Q: What surface does the binder cover on this target, a DUF2802 domain-containing protein from Gammaproteobacteria?

The target sequence, possibly a single domain, is MTLFVQQYISELFSALALILSAAANWRSARTNRESKAVKKNTRRMDMLIEIERKNSVVGKLTLVTAQKILLLQQHDSLVPSPSKEIERLSGNLEMLQHFRENAQGESHIAESACEGDSVELHLKALTDIRRLRVSMEADVEKEIATYNELLEKVRTLNV

The starting minibinder is MRRRRRELRRFNRSVEKLLSMLRRQGFDEAARRVEELRSSAKDPAEAVVRASLISYRAYKSWSRKRARRD

Computed backbone of the complex, before any changes:
Amino acid sequence: MTLFVQQYISELFSALALILSAAANWRSARTNRESKAVKKNTRRMDMLIEIERKNSVVGKLTLVTAQKILLLQQHDSLVPSPSKEIERLSGNLEMLQHFRENAQGESHIAESACEGDSVELHLKALTDIRRLRVSMEADVEKEIATYNELLEKVRTLNV
Amino acid sequence: MRRRRRELRRFNRSVEKLLSMLRRQGFDEAARRVEELRSSAKDPAEAVVRASLISYRAYKSWSRKRARRD
């Protein structure tokens, strides 16, 4: 009862300790793996949001540009040379249409860069898309303002 | 590896569309800069977005220049 029982109990305790240690290691690895997945999905979502914001701005700029062309076609006295202004805006509209056509290629490559573990590639891609979006947003505001100026001229002419 | 090859194909298609647009509009300097990016690109995602920035600035410069001629 003495030595053999104590050895048996000691071996059981050692086996339980190993099992508990293995279980603790397994839970820690699982928790770490889940945390990495959440961080990766967060980076992916940030990139997708910026891409959608940029594409939305391209859409807004396209719409305003098209509306200005239509207004100039309906009222040929709003600017000194309406045919030249329509040609300029049509060139702008064509550039914006190509931006929309290329959006899938840009989005796929930018998203793929974010699927890796490289934080550097993610930050570079995200920063560059934000720079493009901000530049386009400023142009949207300018184009809306100039469109409203044309609308005011139309009201004045109808007097 | 398969991902890398697919990324390169998407990059090349996107750049070719931008180059075609720039050349058709007469943006020769912008097209040359985009071609240099394609030749030296080590980061496809950054290269695509930088090519878009160059193209957008060329479009703005051209649009301003035409507005002034009036």
């Amino acid at each position: 009862m003495t030595l053999f029982v104590q050895q048996y109990i000691s071996e059981l305790f050692s086996a339980l300790a190993l099992i508990l240690s293995a279980a603790a290691n397994w839970r820690s690895a699982r928790t770490n793996r889940e945390s990495k997945a959440v961080k990766k999905n967060t980076r992916r979502m940030d990139m997708l949001i910026e891409i959608e914001r940029k594409n939305s701005v391209v859409g807004k700029l396209t719409l305003v540009t098209a509306q200005k062309i239509l207004l100039l076609q309906q009222h040929d006295s709003l600017v000194p040379s309406p045919s030249k202004e329509i040609e300029r805006l049509s060139g702008n509209l064509e550039m914006l249409q190509h931006f929309r056509e290329n959006a899938q290629g840009e989005s796929h490559i930018a998203e793929s860069a974010c699927e890796g573990d490289s934080v550097e590639l993610h930050l570079k891609a995200l920063t560059d898309i934000r720079r493009l979006r901000v530049s386009m947003e400023a142009d949207v505001e300018k184009e809306i303002a100039t469109y409203n100026e044309l609308l005011e001229k139309v009201r004045t002419l109808n007097v | 590896m398969r991902r890398r090859r697919r990324e390169l194909r998407r990059f090349n298609r996107s750049v070719e569309k931008l180059l075609s647009m720039l050349r058709r509009q007469g943006f020769d300097e912008a097209a040359r800069r985009v071609e240099e990016l394609r030749s030296s690109a080590k980061d496809p995602a950054e290269a695509v977005v930088r090519a878009s920035l160059i193209s957008y600035r060329a479009y703005k410069s051209w649009s301003r220049k035409r507005a002034r001629r009036d």

A: The site is almost entirely helical, with nonpolar side chains set among charged and polar ones. The starting design has no reliable placement on it. All structures and binding outcomes here come from computer models, not measurements.

Q: Taking that design as the parent, do the binder replacements F11L, R66L and D70K help or hurt?

A: Neither, by prediction. They shrink a nonpolar side chain in the first helix, remove a charge from the third and reverse the charge of the last residue. The binder still has no settled position.

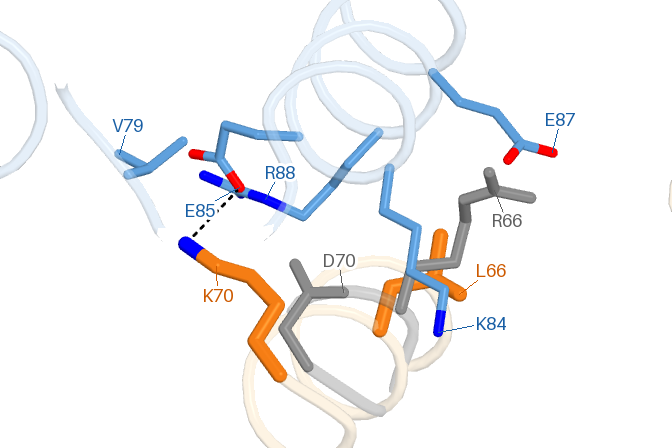
R66L and D70K with target K84, E85, E87 and R88; old side chains are gray, new ones orange and target residues blue. Dashes in these pictures mark polar contacts in a single prediction; some don't hold up in repeat predictions, and the text doesn't count them.

Q: Does the variant with E7L, Q25N, Y56K and Y59G bind less well than the parent?

A: Yes, it is predicted to bind less well. Besides two first-helix changes, it loses both third-helix tyrosines, whose rings could offer a binding surface. Without trustworthy contacts, that explanation is a guess.

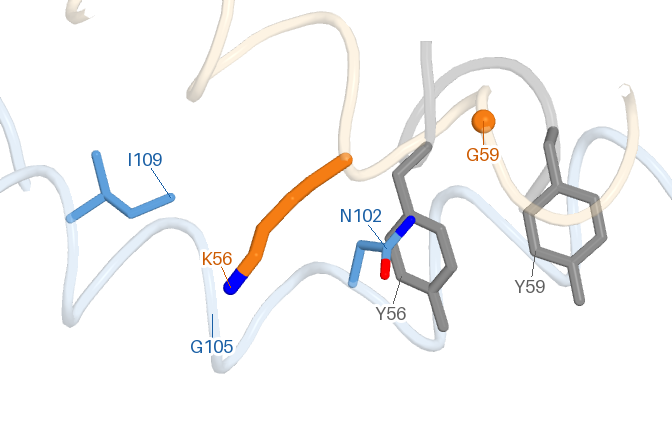
Y56K and Y59G with target N102, G105 and I109, the old binder overlaid on the new pose.

Q: What is the predicted binding consequence of Q25E, Y59L and R66F?

A: None. The first helix gains an acid, and positions 59 and 66 in the third take large nonpolar side chains, but the docking remains uncertain.

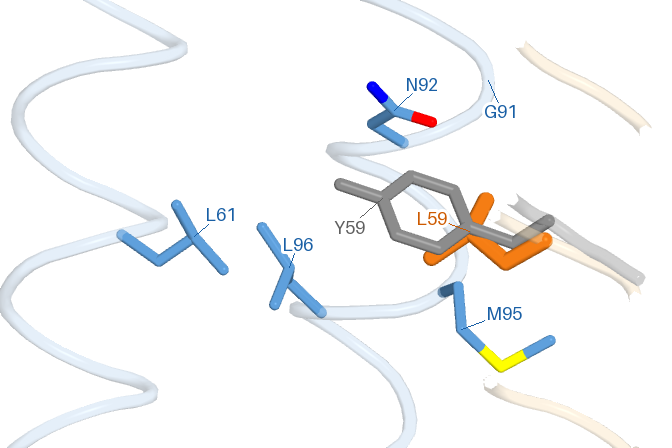
Y59L with target G91, N92, M95 and L96.

Q: Which way do L18A and R24K shift affinity?

A: Neither way; predicted affinity is about unchanged. Trimming a leucine and exchanging one positive residue for another, both in the first helix, produce no defined interface.

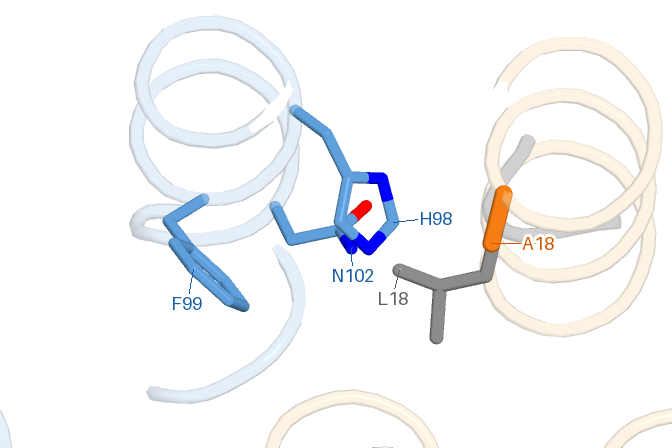
L18A with target H98, F99 and N102.

Q: Would the F11M, R24K and F27Y variant bind less well than the parent?

A: No, about as well in the model. These replacements in the first helix and following loop are fairly conservative, and the binder's placement stays unresolved.

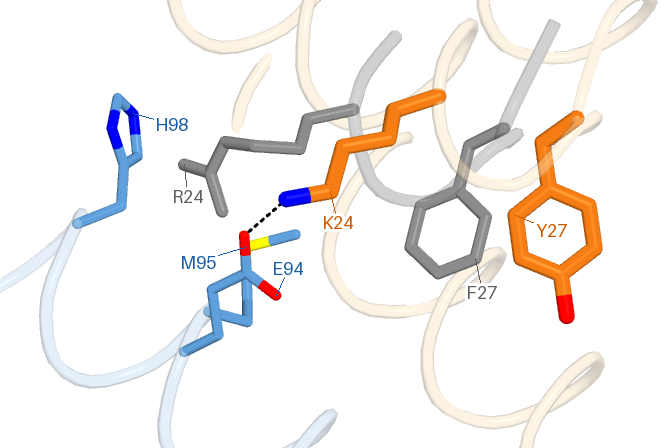
R24K and F27Y with target E94, M95 and H98.

Q: Do R50N, S52P, L53M and K60A help or hurt?

A: Neither, as computed. The third helix loses two positive charges and gains a proline, which usually strains a helix, but there may be little binding to lose.

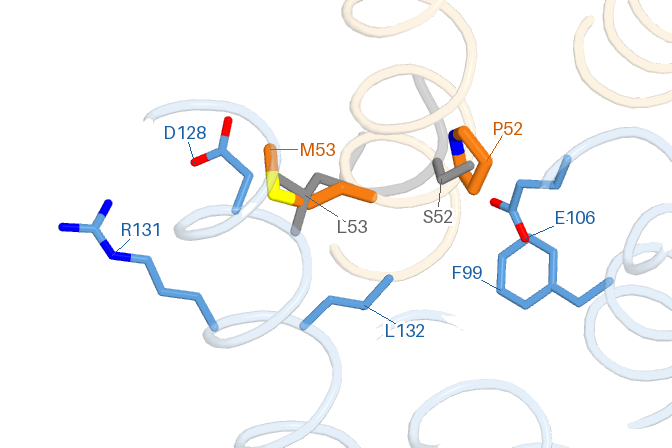
S52P and L53M with target F99, E106, D128, R131 and L132.

Q: Does the F11S and S14K variant bind less well than the parent?

A: No, it is expected to bind about as well. The first helix becomes more polar and more positive without finding a definite site.

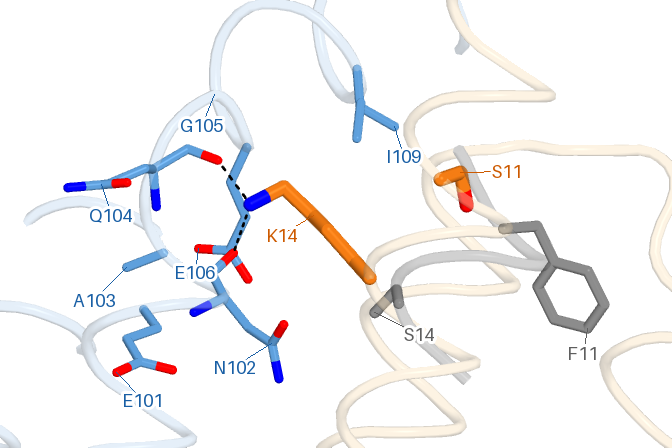
S14K and F11S with target E101, N102, E106 and I109.

Q: Give a verdict on the predicted effect of L18H, F27I, V48K and Y59P on binding.

A: Decline. Two nonpolar positions become polar, a loop residue loses its ring, and proline enters the third helix. Any of these could disturb the fold or binding surface, and no dependable contacts distinguish them.

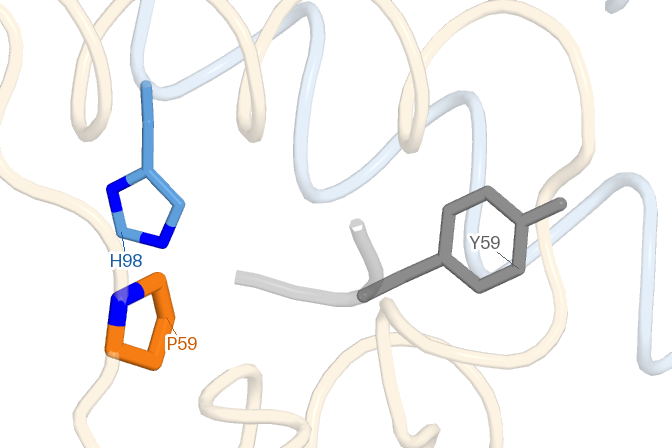
Y59P with target H98, the old binder overlaid on the new pose.

Q: In which direction do V48F and R57H move affinity?

A: In neither; it is predicted to stay about level. Adding bulk and removing a long positive side chain in the third helix leave the pose in doubt.

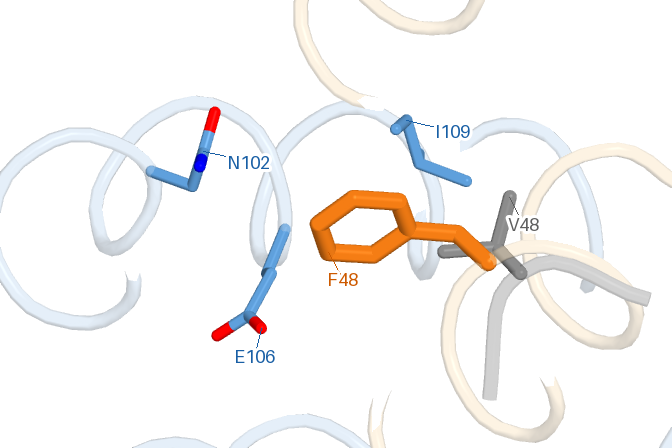
V48F with target N102, E106 and I109.

Q: Would Y56V with S63E bind less well than the parent?

A: Yes, less well by prediction. Again the third helix loses its ring at 56, hinting that it matters, though the new acid could also be responsible. No reliable pose settles the question, and the starting design remains the parent.

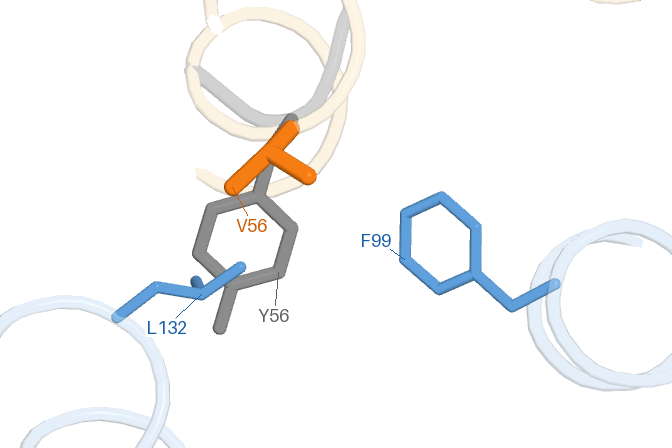
Y56V with target F99 and L132, the old binder overlaid on the new pose.

Q: Do L18E and S55N help or hurt?

A: Neither, in the model. An acid in the first helix and an amide in the third yield no convincing interface.

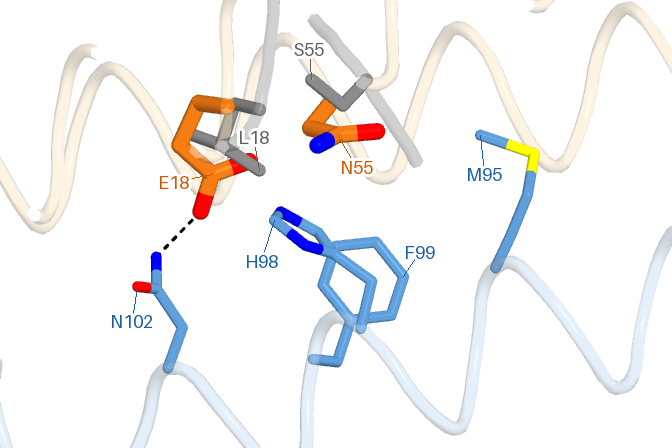
L18E and S55N with target M95, H98, F99 and N102.

Q: Does the S14R and S52E variant bind less well than the parent?

A: No, it is predicted to bind far better, and it becomes the parent. A defined pose now appears. R14, in the first helix, rests against the target's N102. E52, in the third, forms a salt bridge with the target's K54, hydrogen-bonds to N102 and touches L132, though it lies near the like-charged E106.

Both side chains reach farther than serine and may fix the two helices around the target's N102. Lysine at 14 and proline at 52 bring no gain in their earlier combinations, but neither new replacement is tested alone.

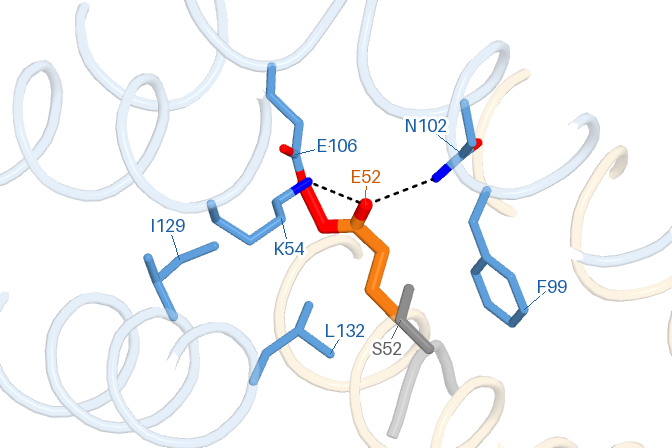
S52E with target K54, N102, E106 and L132.

Q: What do A45L, E46Y, R66V and A67R do to predicted binding?

A: Improvement. This variant is the new parent. At one end of the third helix, L45 meets the target's M47, E106 and I109, where alanine meets I109 and A113. Y46 lies against the target's L121, K124 and A125, and removing the glutamate probably relieves repulsion from the target's D128.

At the other end, V66 touches the target's K84, giving up arginine's hydrogen bonds to N92 and the backbone of E87 and R88. R67 gains a salt bridge to the target's E85 and a backbone hydrogen bond to K84, despite sitting near R88. First-helix contacts also shift, with binder R24 pairing with target E94, so the credit belongs to the set.

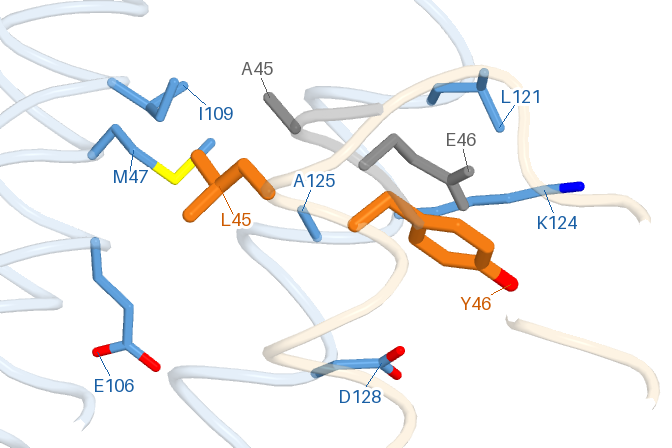
E46Y and A45L with target M47, I109, L121, K124, A125 and D128.

Q: Which way do R10E, Q25H and Y59F shift affinity?

A: Upward; predicted affinity rises, and all three carry forward. Position 10 has no lasting target contact either way. H25 keeps glutamine's hydrogen bond to the target's E94, and F59 covers G91 and M95 as tyrosine does, a patch that seems not to need a hydroxyl.

Elsewhere, binder R14 gains hydrogen bonds to the target backbone at N102 and Q104, while binder L45 leaves target I109. The replaced residues' own contacts do not explain the gain.

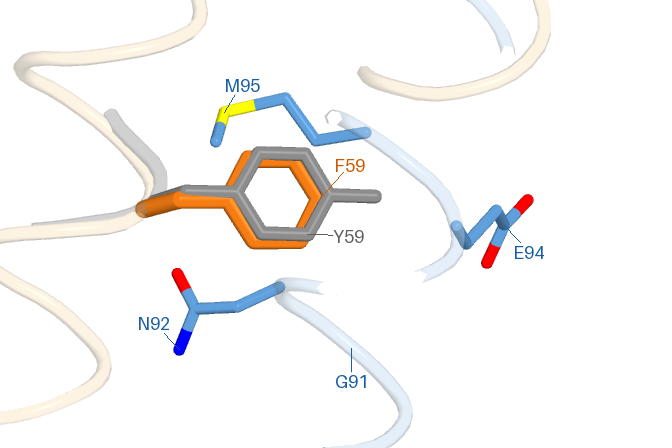
Y59F with target G91, N92, E94 and M95.

Q: Would the E7D, Y46F, Y56F and V66M variant bind less well than the parent?

A: No, about as well by prediction, so the parent stays. Both phenylalanines preserve the tyrosines' packing, F46 on the target's K124 and A125, and F56 on its M95, F99, L132, S135 and M136. Position 56 loses hydrogen bonds to the target's D139 and S135 backbone, suggesting that the ring matters more than the hydroxyl.

The shorter D7 only grazes the target's S112, losing a hydrogen bond. M66 extends across the target's K84, E87 and R88, while binder W62 and R69 lose hold of E87. Gains may be masking losses.

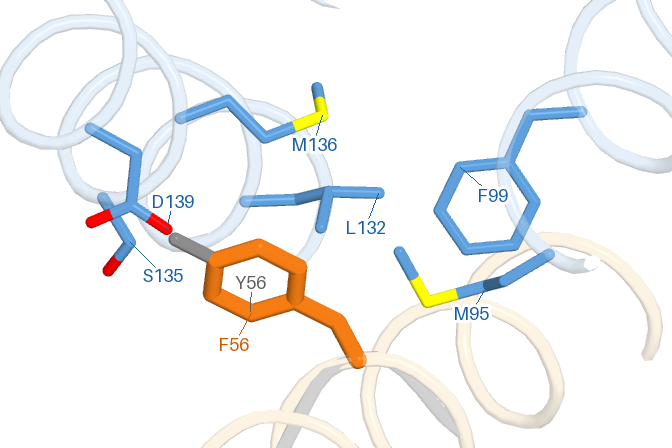
Y56F with target M95, F99, L132, S135, M136 and D139.

Q: Do E7V, F11V and D70G help or hurt?

A: Neither, as modelled, and they are not kept. V7 trades the hydrogen bond to the target's S112 for packing against S112 and I109. V11 also reaches I109, whereas phenylalanine has no steady partner. Position 70 has none in either form. Extra nonpolar contact here seems to buy little.

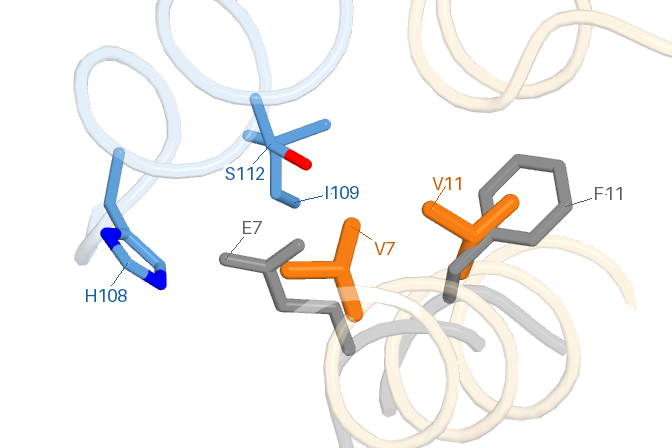
E7V and F11V with target H108, I109 and S112.

Q: Does the M21F, D43E, F59G and R67E variant bind less well than the parent?

A: Yes, it is predicted to bind far less well. G59 gives up the ring's packing on the target's G91 and M95 and merely brushes N92; glycine may also loosen the helix. F21 keeps the target's E94 and M95 but loses H98, and the loop residue E43 approaches the target's negative D117.

E67 turns a like-charge encounter with the target's R88 into a salt bridge, yet that does not rescue the variant. Losing the ring at 59 is a plausible cause, since glycine and proline there appear only in declining variants, while leucine and phenylalanine do not.

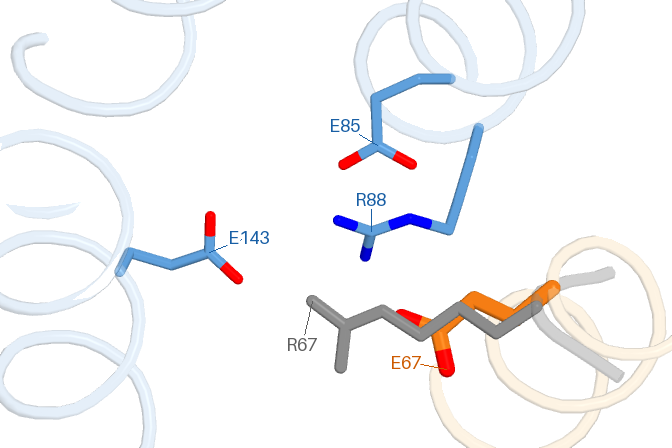
R67E with target E85, R88 and E143.

Q: What is the predicted consequence of Y46A, E52D, S63M and R69Q?

A: Decline. It is a large one. The shorter D52 loses the salt bridge to the target's K54 and the hydrogen bond to N102 but stays near E106, apparently keeping the cost of its charge without the benefit.

A46 scarcely reaches the target where tyrosine covers K124 and A125. M63 loses serine's hydrogen bond to the target's N92, and Q69, in the tail, loses arginine's links to K84 and E87. Any of these losses could contribute.

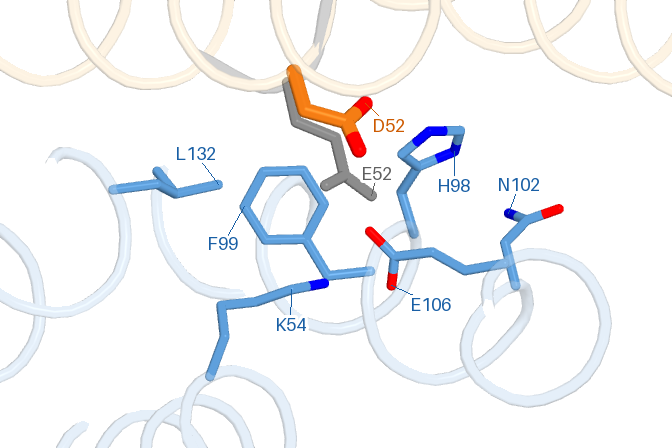
E52D with target K54, F99, N102 and E106.

Q: Which design is best overall?

A: The current parent, carrying R10E, S14R, Q25H, A45L, E46Y, S52E, Y59F, R66V and A67R. It has a confidently modelled interface and is predicted to bind far better than the start.

Its sequence is MRRRRRELREFNRRVEKLLSMLRRHGFDEAARRVEELRSSAKDPLYAVVRAELISYRAFKSWSRKVRRRD

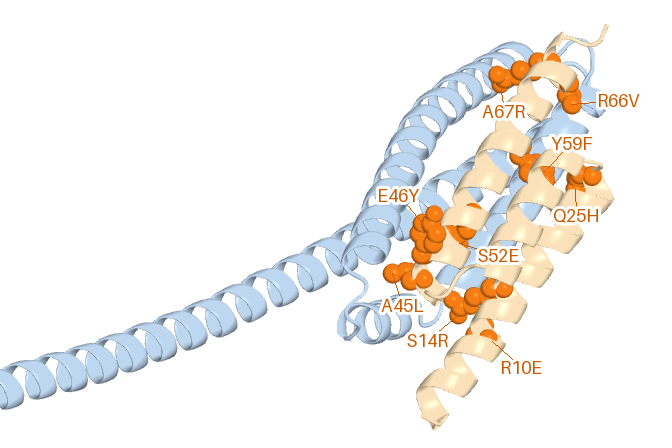
The final complex, with the target pale blue, the binder pale orange and side chains that differ from the start as orange spheres.

Q: What does this target want from a binder?

A: The predictions favor large nonpolar side chains along the third helix: rings at 56 and 59 over the target's patch around M95, a ring at 46 against its K124 and A125, and W62 near its G91. Binder L18 and M21 add packing from the first helix.

They also favor polar side chains with the right reach: glutamate at 52 for the target's K54 and N102, and arginine at 14 for its N102 and Q104 backbone. Binder S63 bonds to target N92, while binder R24, R50, K60 and R69 pair with target E94, D128, D139 and E87, respectively.

They argue against shortening 46 or 52, removing the ring at 56, or placing glycine or proline at 59. Every variant combines replacements, so these preferences are inferences.